# Minibinder variants against a Thermaceae class I glutamine amidotransferase

Target sequence: MKLAVLVCDEPPPGLSGIAGDYPAMFERLLGQALTPFDVRAGQYPAQVEDFQGYLITGSRASVYDPLPWIPPLEDFVRAVAASPSKLVGICFGHQMIGQALGGRVERWPLGWGVGIHRFSVYRRAPWMEPFLEEFRLILSCQDQITELPPGAVVLGGSAFSPHALIQIGPNVLGMQPHPEFPKAFAEALLEQRRHLVGEERYAEARASLALEPSAKEVAGWIRNFLATGPS

Starting binder sequence: SDPEDVAEDQPIVNELEEPMWKNLRELEAALASGAPDDVIQELKQQARAFIYIAKSFKRPQFNEVIRQQEEAIAQ

The two are predicted to dock like this:
Amino acid sequence: MKLAVLVCDEPPPGLSGIAGDYPAMFERLLGQALTPFDVRAGQYPAQVEDFQGYLITGSRASVYDPLPWIPPLEDFVRAVAASPSKLVGICFGHQMIGQALGGRVERWPLGWGVGIHRFSVYRRAPWMEPFLEEFRLILSCQDQITELPPGAVVLGGSAFSPHALIQIGPNVLGMQPHPEFPKAFAEALLEQRRHLVGEERYAEARASLALEPSAKEVAGWIRNFLATGPS
Amino acid sequence: SDPEDVAEDQPIVNELEEPMWKNLRELEAALASGAPDDVIQELKQQARAFIYIAKSFKRPQFNEVIRQQEEAIAQ
Repeated sequence: MKLAVLVCDEPPPGLSGIAGDYPAMFERLLGQALTPFDVRAGQYPAQVEDFQGYLITGSRASVYDPLPWIPPLEDFVRAVAASPSKLVGICFGHQMIGQALGGRVERWPLGWGVGIHRFSVYRRAPWMEPFLEEFRLILSCQDQITELPPGAVVLGGSAFSPHALIQIGPNVLGMQPHPEFPKAFAEALLEQRRHLVGEERYAEARASLALEPSAKEVAGWIRNFLATGPS
Repeated sequence: SDPEDVAEDQPIVNELEEPMWKNLRELEAALASGAPDDVIQELKQQARAFIYIAKSFKRPQFNEVIRQQEEAIAQ
């Protein structure tokens, strides 16, 4: 399967030694090579059909920032969504899907999502094999999709992140949490942001790191989704 | 649609309602005390975000808190 990754950021200074860059994290998660395109530098494939699937990374940017690389990325998301190619957005990428396809992204009223969170599956999809009624993944976010784009189905979430797992049509999947972050990277990122998230939220997030992310199961779900035919 | 079709999300719906009422109480207190405009506008933005999310679940459980939040935003 020929897969691309749309790179929307790089690890903060001092953290790239923990798990490499975001393409490398996704390659380890999925067990295959990905062709990177740095959308911040205007790099895109010549045609949407050059790849069977696209991943969109997280970013420290917000989708509503007045950054010149965001409108072209929105256009590309709309083009992929209208094509047979698959699209999977993570964190910022999930929010980019929401905004590009007619939804709304806002700063979350409950504050920072940090640490390992539990999510419930509300609706089972065929690619959720093995099926889990509940899964655990790392959050690292300030924004969430508040208004769903037309046609979105919410497959799972939590009280903190109610729209965490969404699907739009047969070919677009978004998730707010990070299956690709190893715990060591999430811990280092949390330490850098301690003063931003506050002592109570920090302590809760730190304690949550005793949990194990459902990363292998969710990687399987993503692979199954990407491998699903255009039926 | 039918609330039974989304029964699996009911625990999430129950947990979401309390933060909505807390936000409403904070917004009403800020309005009554004449808090700075930037504080009031932030609380209003939070209320709008809660309203959007609550509406996506389509549950009558949220109707009263949404109604009161909309009234407070209009002030």

All structures and binding outcomes described here are computed predictions, not measurements.

## Helix 2 and the target loops

The F50L mutation replaces binder Phe50, which rests against target Pro109 and Leu110. The variant's predicted affinity for the target decreases. No reliable bound structure emerges, but leucine may cover this nonpolar loop less well than a broad aromatic ring.

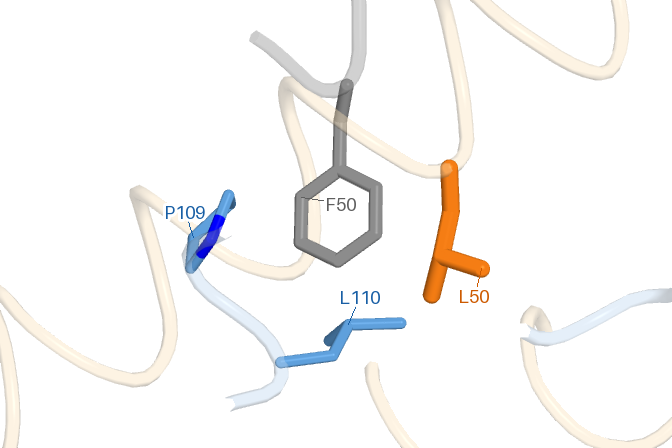
F50L beside target Pro109 and Leu110, with the old side chain gray, the new one orange and target residues blue. These views use one predicted model apiece and draw its polar contacts as dashes; the discussion ignores those that don't recur across predictions.

S56Q alters binder Ser56, which touches target Leu148 and hydrogen-bonds to target His163. The computed affinity conferred by S56Q trails that of the parent sequence, the best design so far. Its binding geometry is uncertain; glutamine may be too long to reproduce serine's hydrogen bond.

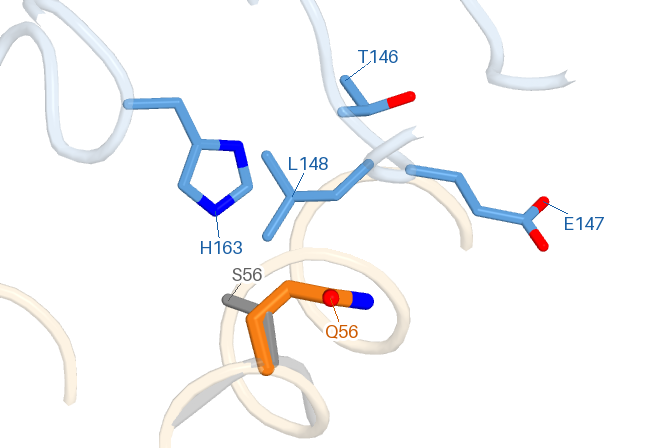
S56Q overlaid on the parent pose, with target Thr146, Glu147, Leu148 and His163.

F50Q substitutes a polar amide for the binder ring that lies on target Pro109 and Leu110. The mutation is predicted to weaken binding. The variant cannot be placed with confidence, but together with F50L it suggests that this loop prefers an aromatic partner.

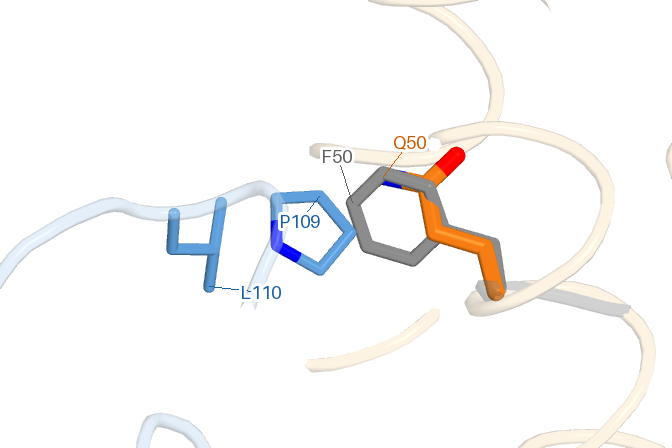
F50Q overlaid on the parent pose, with target Pro109 and Leu110.

## Helix 1 and the target's charged strands

D5V changes binder Asp5, a helix 1 residue with no consistent target contact. This variant gains predicted affinity and becomes the parent sequence. Val5 grazes target Tyr122 and Arg123, while binder Val6 now meets target Val121 and Tyr122. A nonpolar side chain may help this end of the helix settle against the target.

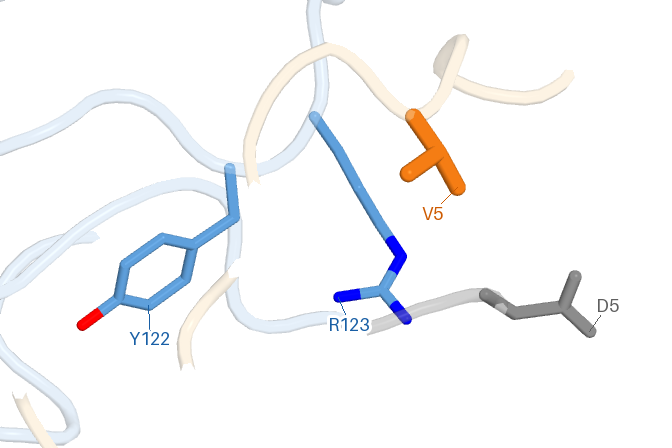
D5V near target Tyr122 and Arg123, with the previous binder overlaid on the new pose.

Y52I replaces binder Tyr52, which lies across the target strand residues Arg104, Thr146 and Glu147. The binder with Y52I is expected to bind far less avidly than the parent sequence. No dependable pose is obtained. A shorter, purely nonpolar side chain is probably a poor match for this polar surface.

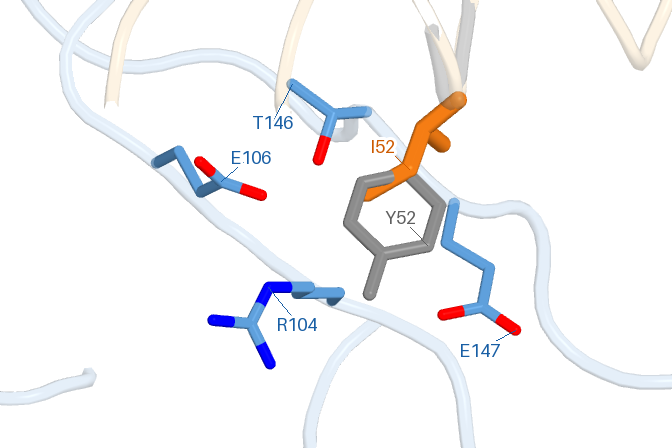
Y52I overlaid on the parent pose, with target Arg104, Glu106, Thr146 and Glu147.

Y52R exchanges the same tyrosine, in contact with target Arg104, Thr146 and Glu147, for arginine. The variant's modelled affinity increases, and the mutation is carried forward. Arg52 lies against target Arg104, Glu106 and Thr146 and forms a salt bridge with Glu106. That pairing plausibly outweighs repulsion from the nearby Arg104.

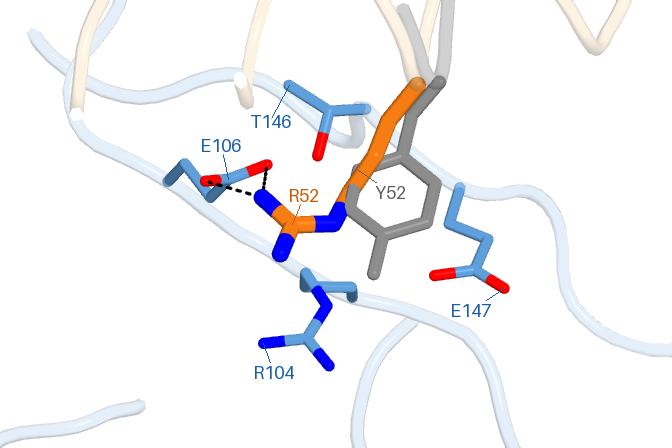
Y52R with target Arg104, Glu106, Thr146 and Glu147.

## The surfaces around target Tyr122 and Trp108

D9V removes the charge of binder Asp9, which leans on target Tyr122. The predicted affinity conferred by D9V roughly equals that of the parent sequence, so Asp9 stays. Valine also contacts Tyr122, suggesting that greater hydrophobicity alone adds little here.

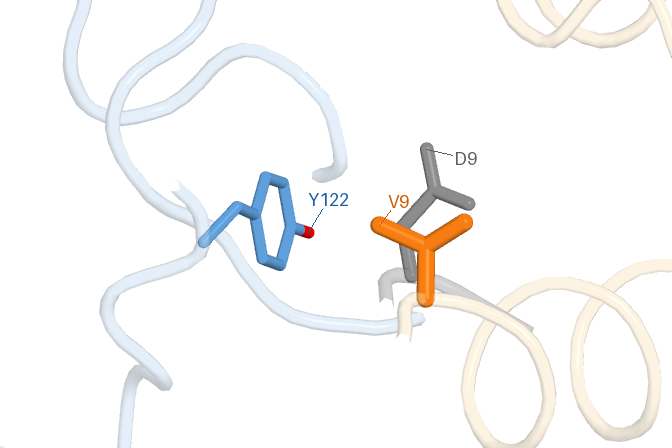
D9V beside target Tyr122.

I53V shortens binder Ile53, which sits among target Trp108, Thr146, Pro162 and His163. The mutation improves predicted binding and joins the parent sequence. Val53 keeps these partners, and binder Phe50 now also reaches target Trp108. Valine's shape may let helix 2 seat more comfortably.

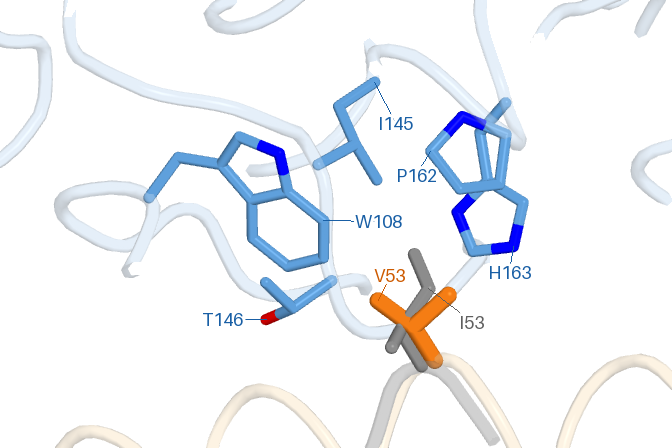
I53V with target Trp108, Ile145, Thr146, Pro162 and His163.

E4D shortens binder Glu4, whose backbone hydrogen-bonds to that of target Arg124. The variant approximately keeps its computed affinity and is not adopted. The bond persists, consistent with its not involving the side chain. Binder Asp2 gains a salt bridge to target Arg123, perhaps offsetting the contacts lost between binder Pro3 and target Arg123 and Leu155, and between binder Asp9 and target Tyr122.

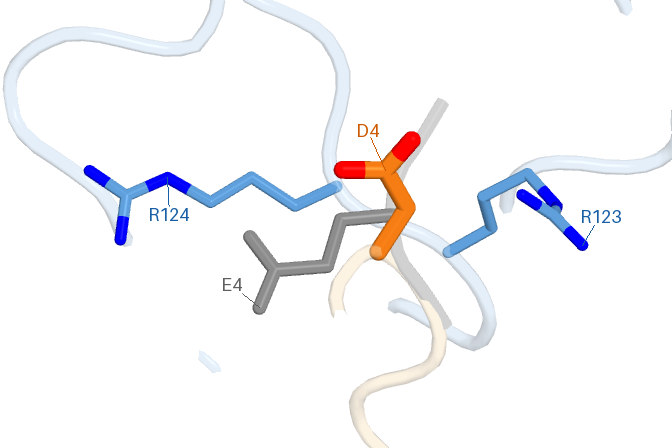
E4D with target Arg123 and Arg124.

I12V trims binder Ile12, which contacts target Tyr122, Ser158 and Ala159. The binder with I12V is expected to bind about as avidly as the parent sequence, which is retained. Val12 keeps Tyr122 and Ser158 but misses Ala159, while binder Pro3 picks up target Ala125. The lost contact appears either minor or compensated.

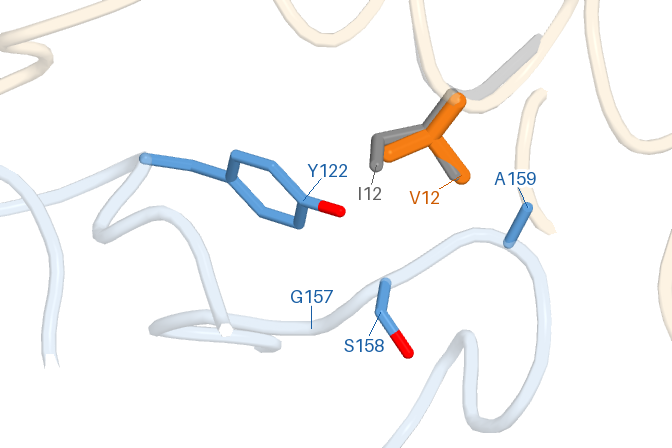
I12V with target Tyr122, Gly157, Ser158 and Ala159.

S1I replaces the binder's N-terminal Ser1, which only brushes target Pro126. The variant's predicted affinity is essentially maintained, and the parent sequence is unchanged. Ile1 makes a similarly faint contact with target Pro170, so this terminal residue probably contributes little.

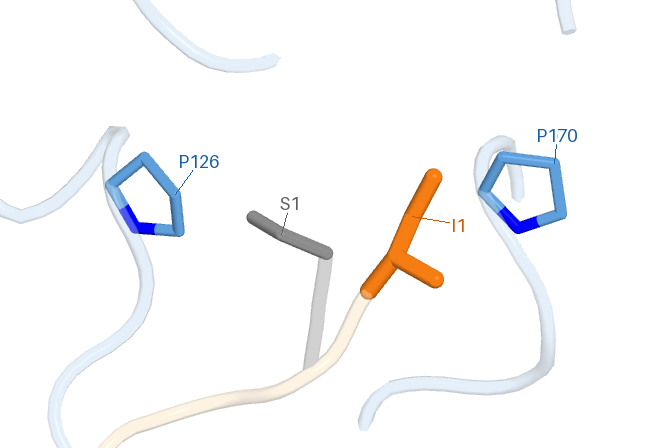
S1I with target Pro126 and Pro170.

V53L places leucine where binder Val53 meets target Trp108, Thr146, Pro162 and His163. The modelled affinity conferred by V53L falls far below that of the parent sequence. Leu53 retains only Trp108, and other binder residues also lose target partners: Gln46 leaves Pro109, Phe50 leaves Trp108, and Arg52 leaves Thr146. Because its isomer isoleucine is accommodated, the likely cause is leucine's shape, which branches farther from the backbone and may displace the helix.

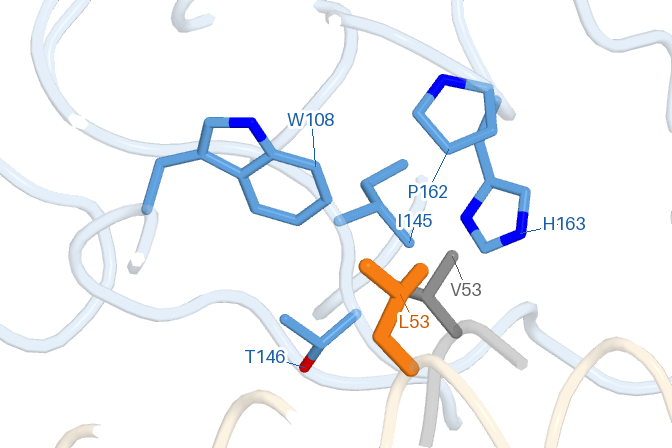
V53L with target Trp108, Ile145, Thr146, Pro162 and His163.

D9Q swaps binder Asp9, adjacent to target Tyr122, for a longer, neutral residue. The mutation improves computed binding and is carried forward. Gln9 still contacts Tyr122, and binder Val5 and Glu8 now rest on that residue too. Meanwhile, binder Pro3 releases target Arg123 and Leu155, and binder Glu4 loses its backbone bond to target Arg124. Since valine brought no gain in an earlier parent, glutamine's reach or amide group may matter more than the removal of charge.

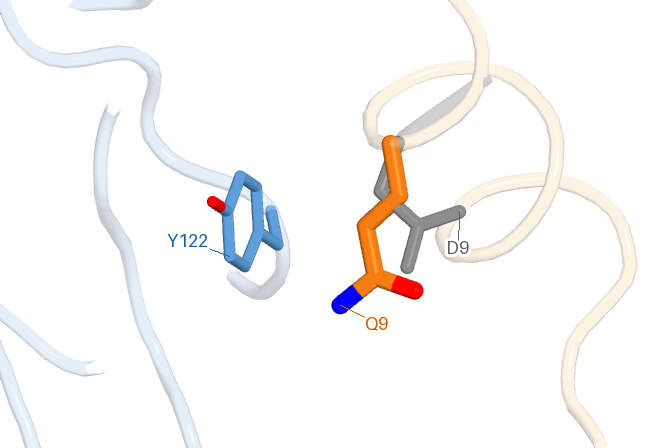
D9Q beside target Tyr122.

## Helix 2 around target Thr146

V53Q introduces an amide at binder Val53, amid target Trp108, Thr146, Pro162 and His163. The variant suffers a large loss of predicted affinity. Its bound arrangement is unresolved, but enclosing a polar group without suitable hydrogen-bond partners would be costly.

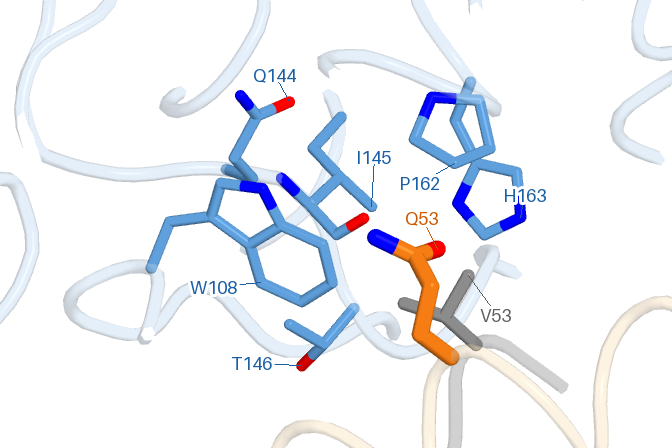
V53Q overlaid on the parent pose, with target Trp108, Gln144, Ile145, Thr146, Pro162 and His163.

R52D reverses the charge of binder Arg52, which touches target Arg104 and Thr146 and pairs with target Glu106. The binder with R52D is expected to bind less avidly than the parent sequence. Asp52 keeps the Thr146 contact but loses the salt bridge and lies near target Glu106 and Glu147, which probably repel it.

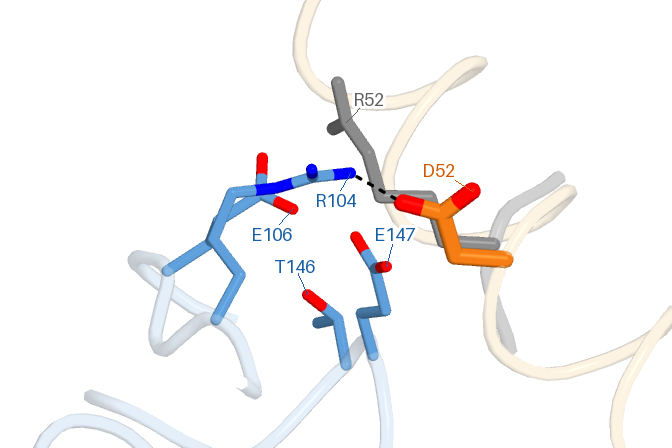
R52D with target Arg104, Glu106, Thr146 and Glu147.

V53M puts a long, unbranched side chain where binder Val53 contacts target Trp108, Thr146, Pro162 and His163. The variant's predicted affinity is roughly maintained, and Val53 stays. Met53 preserves these contacts and adds a backbone-to-backbone hydrogen bond with Thr146. Binder Leu16 also reaches target Trp108, and binder Ala49 reaches target Glu106, although the added contacts bring no clear gain. Flexible, nonpolar methionine can presumably adapt to the site in a way that leucine and glutamine cannot.

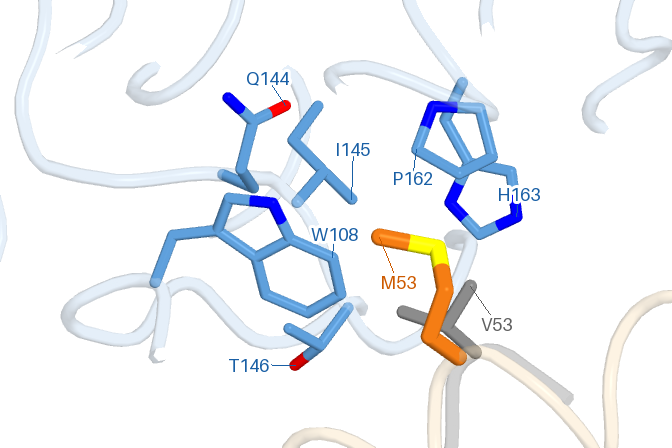
V53M with target Trp108, Gln144, Ile145, Thr146, Pro162 and His163.

## The complete interface

The best design of the series is D5V/D9Q/Y52R/I53V. Its predicted binding is far better than that of the starting sequence, and its interface is modelled with confidence.

Final binder sequence: SDPEVVAEQQPIVNELEEPMWKNLRELEAALASGAPDDVIQELKQQARAFIRVAKSFKRPQFNEVIRQQEEAIAQ

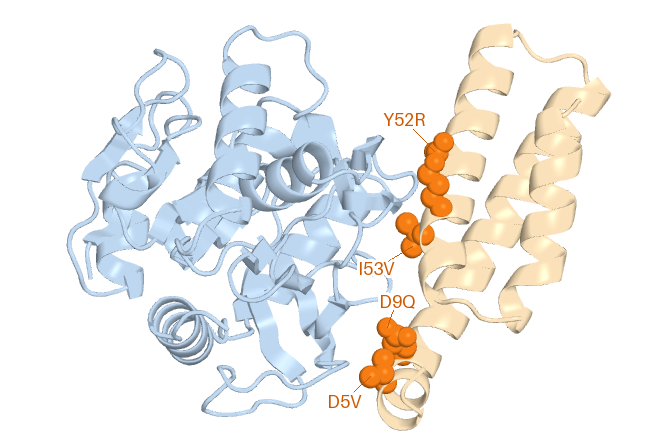
The final complex, with the target pale blue, the binder pale orange and side chains that differ from the start as orange spheres.

On binder helix 2, the predictions favor an aromatic ring at position 50 to cover target Trp108, Pro109 and Leu110, and a long, positively charged side chain at 52 to pair with target Glu106. Binder position 53 calls for a nonpolar residue shaped to fit among target Trp108, Thr146, Pro162 and His163, with valine and methionine faring best. At binder position 56, the small serine is preferred to glutamine as a partner for target His163.

On binder helix 1, the predictions favor a cluster around target Tyr122, with valine at 5, glutamine at 9 and either isoleucine or valine at 12. The mutations tested at binder positions 1 and 4 make little difference. The substitutions to avoid, according to the predictions, all fall on helix 2: leucine or glutamine at 50, aspartate at 52, glutamine at 56 and, above all, isoleucine at 52 and leucine or glutamine at 53.